# Substitutions in a minibinder against glucose inhibited division protein

We started with a helical minibinder of 65 residues, its second and third helices resting against a glucose inhibited division protein from a mine drainage metagenome.

Here is the target: MSHAQITSLIEFADRDVPPAVRPVLEAFAGLLLEWNRAYNLVGSGTSRTIWTHHMLDSLAVVNLLEGQTVTDIGSGAGFPGLVLAMACPTRQFVLVDANGKKTRFLAHVKRQLGLANLEIVHTRAERAHATGLRNSETLIARALGAITYFLDVSTPLAAPGAQWLAMKGKIPHEEMESLPEDFRVERIWQIRIEGLAGERHVIALRRSDSAQSR

And the starting binder: HKTPFEKEVDRLLEKHKDNPEIVAATKGFLFVRKLHPEVPQEEAIEKLNKTVKEHLEYQARKRGQ

This is the structural model for those sequences.
């Protein structure tokens, strides 16, 4: 199947943000800006860049989630997983990150905003399975390096039939050509955020049924 | 003693306890209030209630398609 046959477009704009999510995101942005002055949690820490490059970017993929359990590998300062948890209070989210400053920030946000559908796991991605984390129905990552690495560290966490979502800029042709034989690209979503230049894509992957049973 | 804003938060949390999106937003407004303590109580309450109303209308539209 060619990439053109499996590519779909999602258009997303500020006006698409659900009304209830906006004040929660404002509160989160305030906390993030406050903490970023001391801890450099995000590279570009202005209010505008947080909103356009992180918040809208994360929200644009809400409708791609499958199942009730979502694990974000390498959540960093909360992108996309914390934002998705705010938008989807009836789904359960696990945010995994190796950086102690970032996980302490995430825990602070969880407490301040009363986010009950969120668990934060401070561990290296390769060791997440040792914490008992399992049965994730959607696994998602942004900027975690190569897709093969993402698949390798997160496969032990996956439920049968799980979906993998890899958030990328340009379509990663070389990475997709080197996928493990038991994984396939199911869909490529092009994301267009109104007012934000540059290519954004989400690569949706799935493991073959016979391999998942092993 | 709770402020008028805090009383309204409590009221909305109880009224909408089965609506997780509204509960999350209402709790978010508590933190937004801390960011802007200079805003009059009445204005803060108006923004909170406007957001709740708009989101209930949003949810109704989604259910009706």
């Amino acid at each position: 199947m060619s990439h053109a046959q499996i590519t779909s477009l999602i258009e997303f704009a500020d006006r698409d943000v659900p009304p209830a999510v906006r004040p929660v995101l404002e509160a989160f942005a305030g906390l993030l800006l406050e903490w970023n002055r001391a801890y450099n949690l995000v590279g570009s820490g202005t209010s505008r860049t947080i909103w356009t490059h992180h918040m809208l970017d994360s929200l644009a993929v809400v409708n791609l989630l499958e199942g009730q359990t979502v694990t974000d590998i390498g959540s960093g300062a909360g992108f996309p997983g914390l934002v998705l948890a705010m938008a989807c209070p009836t789904r359960q989210f696990v945010l995994v990150d190796a950086n102690g400053k970032k996980t302490r920030f995430l825990a602070h946000v969880k407490r301040q905003l009363g986010l009950a559908n969120l668990e934060i796991v401070h561990t290296r991605a390769e060791r997440a399975h040792a914490t008992g984390l399992r049965n994730s129905e959607t696994l998602i990552a942004r900027a975690l390096g190569a897709i093969t690495y993402f698949l390798d560290v997160s496969t032990p966490l996956a439920a049968p039939g799980a979906q993998w979502l890899a958030m990328k800029g340009k379509i990663p042709h070389e990475e997709m050509e080197s996928l493990p034989e038991d994984f396939r690209v199911e869909r490529i979503w092009q994301i267009r955020i109104e007012g934000l230049a540059g290519e954004r894509h989400v690569i949706a992957l799935r493991r073959s049924d016979s391999a998942q049973s092993r | 003693h709770k402020t008028p804003f805090e009383k309204e938060v409590d009221r909305l949390l109880e009224k909408h306890k089965d609506n997780p999106e509204i509960v999350a937003a209402t709790k978010g407004f508590l933190f937004v209030r801390k960011l802007h303590p200079e805003v009059p109580q009445e204005e803060a309450i108006e923004k909170l209630n406007k957001t709740v109303k708009e989101h209930l209308e949003y949810q109704a539209r989604k259910r009706g398609q």

However plausible, the structures and binding effects here were all computed, never measured.

Along binder helix 2, P20 lay against target T90, E21 against P89, A25 against A20, F29 against P23 and F31 against L113. From helix 3, T51 met target P23, while E54, H55 and Y58 gathered around the target's P18 to A20 stretch. Binder H55 also hydrogen-bonded to the backbone of target A20. Each trial began from the best design so far, the parent.

## Y to R at position 58

The binder bearing Y to R at position 58 was predicted to stick far worse than the parent. The tyrosine had covered target P18 and P19, whereas the variant could not be placed reliably at all. Proline rings pair well with aromatic faces, and a flexible, charged arginine was probably a poor replacement.

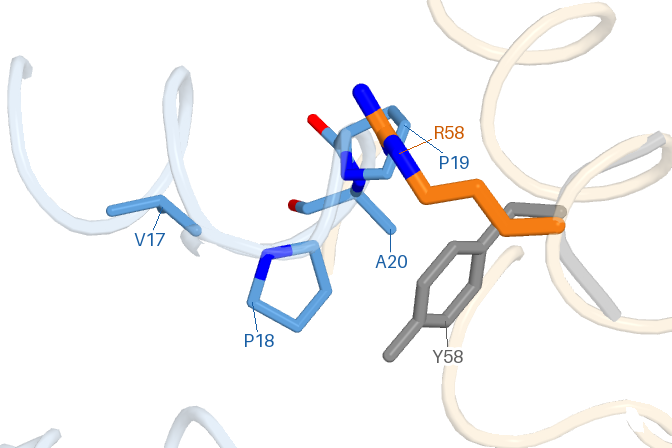
Y to R at position 58, laid onto the parent's pose, with the old side chain gray, the new one orange, and target V17, P18, P19 and A20 blue. These views use one predicted model apiece and draw its polar contacts as dashes; the discussion ignores those that don't recur across predictions.

## A to F at position 25, K to Y at position 27

For the variant with these two substitutions, predicted affinity held about steady, so the parent stayed. Binder F25 reached beyond target A20 to V21, A87 and P89, while position 27 made no lasting contact in either form. Binder F29, V32 and T51 gained packing, and P20 left target T90. Broader contact brought no clear benefit.

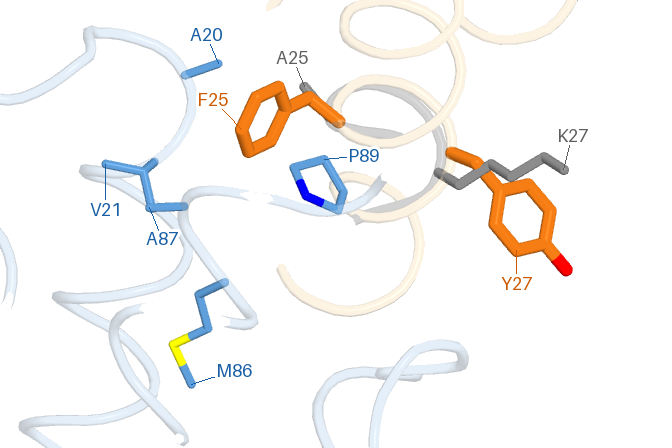
A to F at position 25 and K to Y at position 27, with the parent laid onto the new pose, near target A20, V21, A87 and P89.

## V to A at position 32

We come to V to A at position 32, where the computed verdict on binding was unfavorable. Valine had only grazed target P23 and A27. Alanine lost even that, and binder H55 slipped off target P18, suggesting that this marginal side chain helped seat the binder.

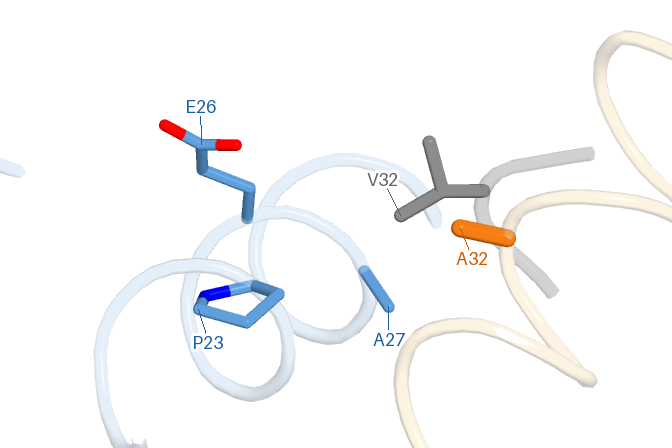
V to A at position 32, beside target P23, E26 and A27.

## P to I at position 20, H to M at position 55

When these two substitutions were introduced, predicted binding weakened sharply. Binder P20 had touched target T90, and H55 had both packed and hydrogen-bonded around target A20. Now no dependable pose emerged. Methionine may have been unable to replace that bond, but the trial did not separate the two changes.

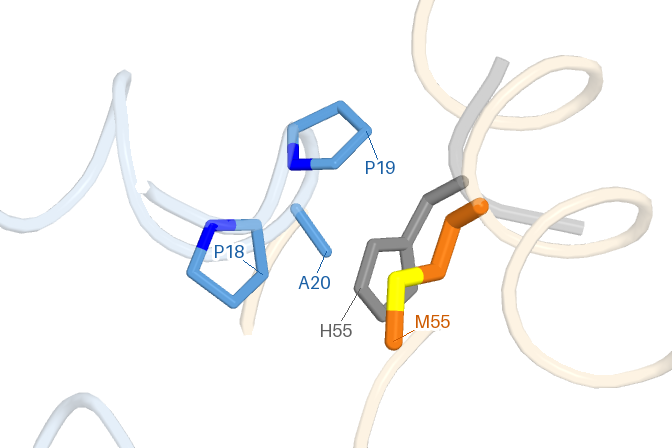
H to M at position 55, beside target P18, P19 and A20.

## A to Y at position 25, F to N at position 31

With this pair in place, the binder was predicted to outbind the parent, and both substitutions were carried forward. Where alanine had met only target A20, Y25 added V21 and P89 and hydrogen-bonded to the backbone of M86 and A87. Binder N31 kept the contact with target L113.

Notice that the packing changes elsewhere repeated those seen with phenylalanine at 25. That made the tyrosine hydroxyl an attractive explanation, though the substitution at 31 may also have contributed.

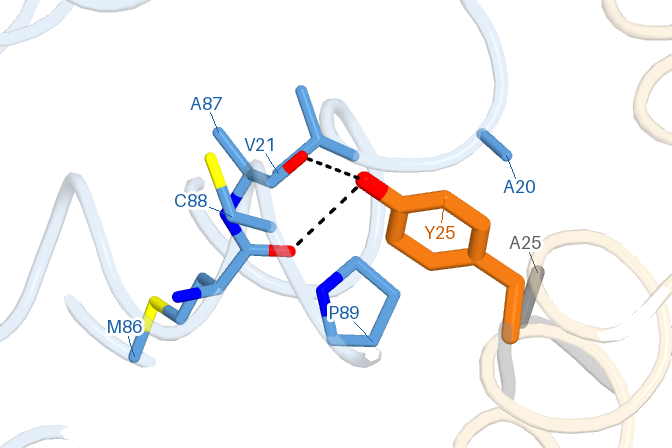
A to Y at position 25, with the old binder laid onto the new pose, among target A20, V21, M86, A87 and P89.

## E to G at position 21

The binder bearing E to G at position 21 was expected to hold the target less well than its new parent. Glutamate had leaned on target P89, presumably through its methylene groups. Glycine had no side chain to offer, and binder Y25 also lost its hydrogen bond to target M86. A new contact between binder T51 and target P23 did not compensate.

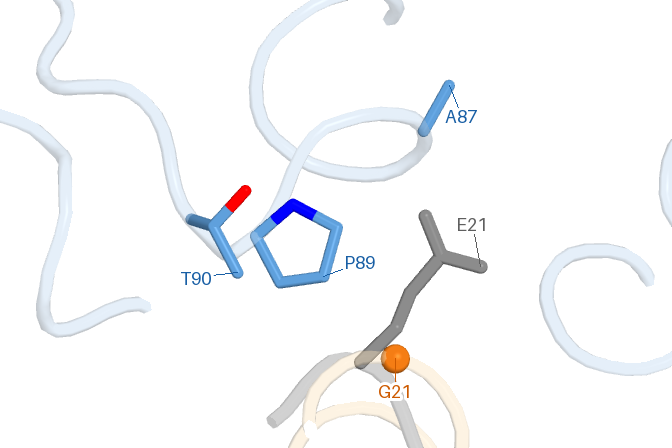
E to G at position 21, near target A87, P89 and T90.

## E to K at position 42

For E to K at position 42, modelled affinity was essentially unchanged, and the parent was retained. Neither side chain at this helix 3 position engaged the target, which probably explains why reversing the charge mattered so little.

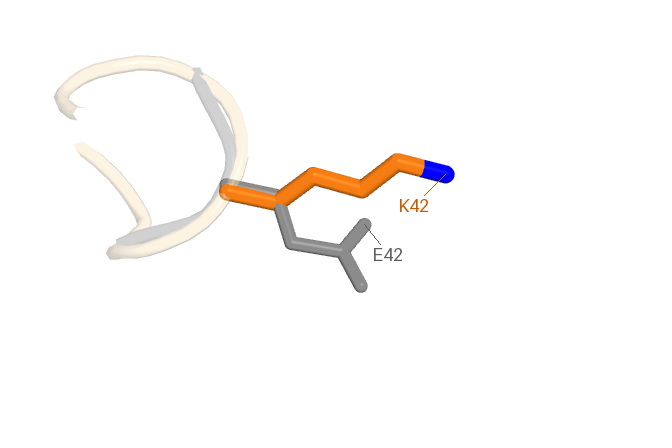
E to K at position 42, with no target residue near enough to draw.

## G to I at position 28

G to I at position 28 was evaluated next, and the prediction was strongly favorable, making this variant the parent. Glycine, midway along helix 2, had made no stable contact. Isoleucine reached target V24 and L115, apparently filling a vacant hydrophobic space. Binder Y25 and F29 also closed onto target V24 as V32 left it, and N31 gained a hydrogen bond to the backbone of target L113.

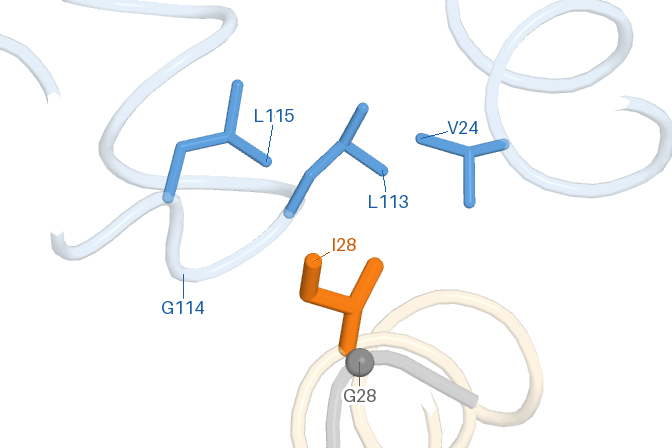
G to I at position 28, facing target V24, L113, G114 and L115.

## F to E at position 29, Y to L at position 58

Once these substitutions went in, computed binding weakened. Binder F29 had spanned target A20, P23 and V24, but glutamate kept only P23. Leucine at 58 merely brushed target P18, and binder H55 lost target P19 and its hydrogen bond. Either a charge on a nonpolar patch or the missing ring at 58 could have been responsible.

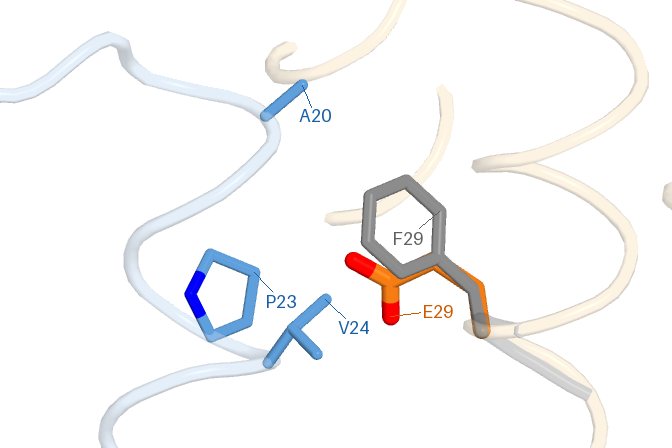
F to E at position 29, over target A20, P23 and V24.

## V to Y at position 32

With V to Y at position 32, the binder was predicted to fall far short of the parent. Tyrosine kept target A27 and added L113, and binder L35 reached target Q112. However, binder F29 lost target V24, and N31 lost its hydrogen bond. Recall that alanine had also fared worse here, so the site seemed to prefer a medium size.

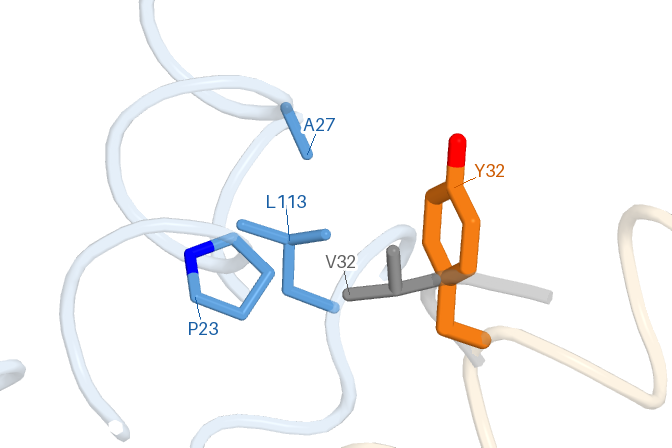
V to Y at position 32, beside target P23, A27 and L113.

## I to M at position 28

The binder bearing I to M at position 28 was predicted to stick about as well as the parent, and isoleucine stayed. Methionine covered the same target residues, V24 and L115. Binder Y25 lost target V24 and N31 lost its hydrogen bond at no evident cost, suggesting that the hydrophobic filling mattered more.

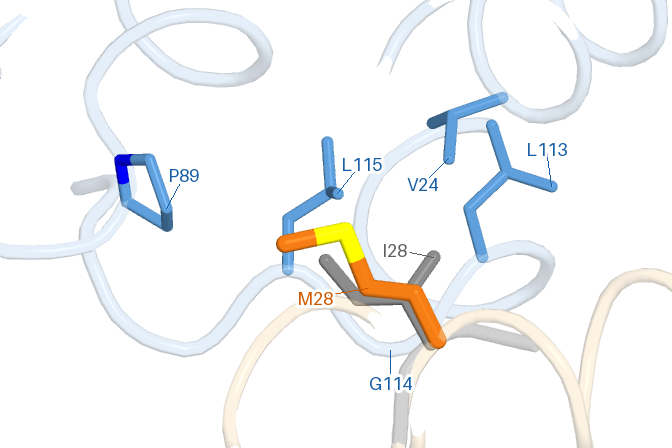
I to M at position 28, among target V24, P89, L113 and L115.

## E to L at position 21, Y to I at position 58

For this double variant, predicted affinity declined steeply. Leucine at 21 still touched target P89, but isoleucine at 58 held only P19 of the target's proline pair. Binder H55 again lost target P19 and its hydrogen bond, as it had alongside leucine at 58. That recurrence pointed toward position 58, without clearing the other substitution.

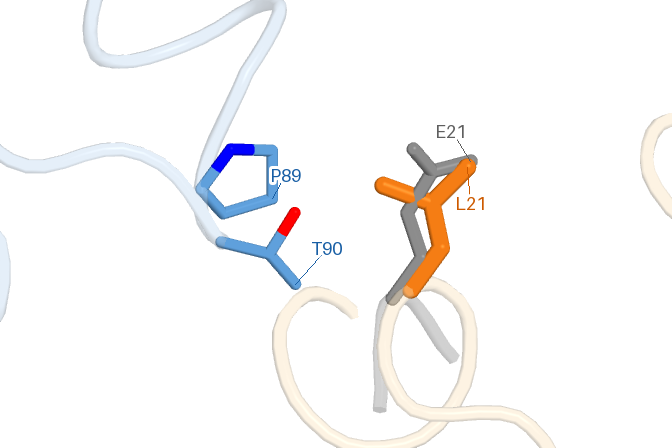
E to L at position 21, beside target P89 and T90.

## Y to W at position 58

For Y to W at position 58, the computed call on binding was neutral, and tyrosine was kept. Tryptophan covered target P18 and P19 just as tyrosine had. The useful feature therefore seemed to be a flat aromatic face, rather than the hydroxyl.

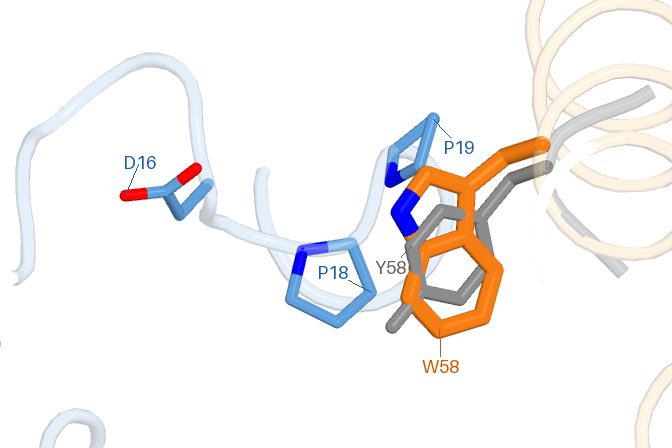
Y to W at position 58, near target D16, P18 and P19.

## Y to W at position 25, H to F at position 55

When these two aromatics were introduced, modelled binding became much weaker. Binder W25 touched target A20, A87 and P89 but gave up V21, V24 and both hydrogen bonds. Binder F55 kept only packing against target A20, and E21 left target P89. The lost backbone bonds were a likely cause, though neither substitution was tested alone.

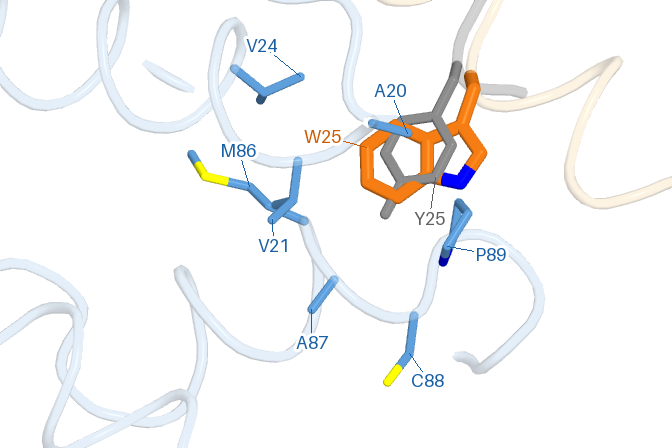
Y to W at position 25, among target A20, V21, V24, M86, A87 and P89.

## A to L at position 24, Y to R at position 58

With both substitutions in place, the binder was predicted to underperform the parent. Leucine at 24 added target T90 to alanine's contact with P89, but binder E21 lost target P89 and Y25 lost target V21, perhaps through crowding. Arginine at 58 retained only target P18, consistent with a preference for a ring there.

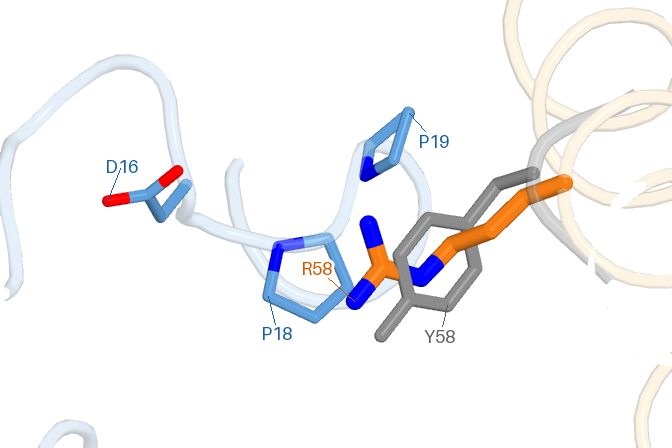
Y to R at position 58, near target D16, P18 and P19.

## A to Y at 25, G to I at 28 and F to N at 31 together

The best design carried these three substitutions and was predicted to bind far better than the start, with a confidently modelled interface.

Its sequence was: HKTPFEKEVDRLLEKHKDNPEIVAYTKIFLNVRKLHPEVPQEEAIEKLNKTVKEHLEYQARKRGQ

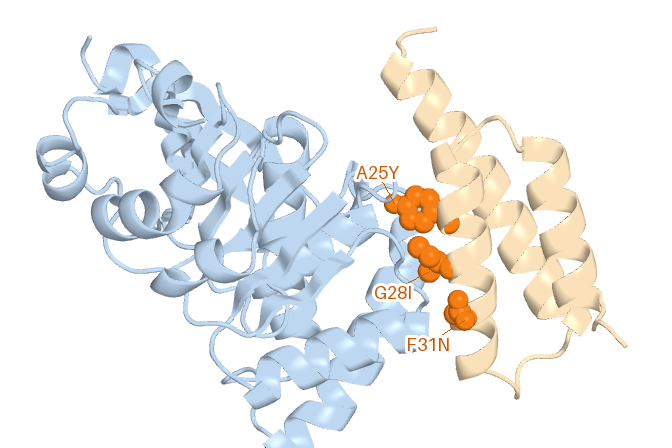
The final complex, with the target pale blue, the binder pale orange and the substituted side chains as orange spheres.

So what did this target want? The predictions favored nonpolar packing supported by hydrogen bonds to its backbone. On binder helix 2, that meant a hydrophobic side chain at 28, isoleucine or methionine, against target V24 and L115, a medium one such as valine at 32, and a side chain at 21 that reached target P89. On helix 3, it meant tyrosine or tryptophan at 58, across target P18 and P19. Paired substitutions also supported, less directly, binder Y25 bonding to target M86 and A87, F29 covering target A20, P23 and V24, and H55 bonding to target A20.

The predictions discouraged glycine at 21 or 28, very small or bulky residues at 32, and designs that lost the rings at 29 or 58 or the hydrogen bonds from 25 and 55.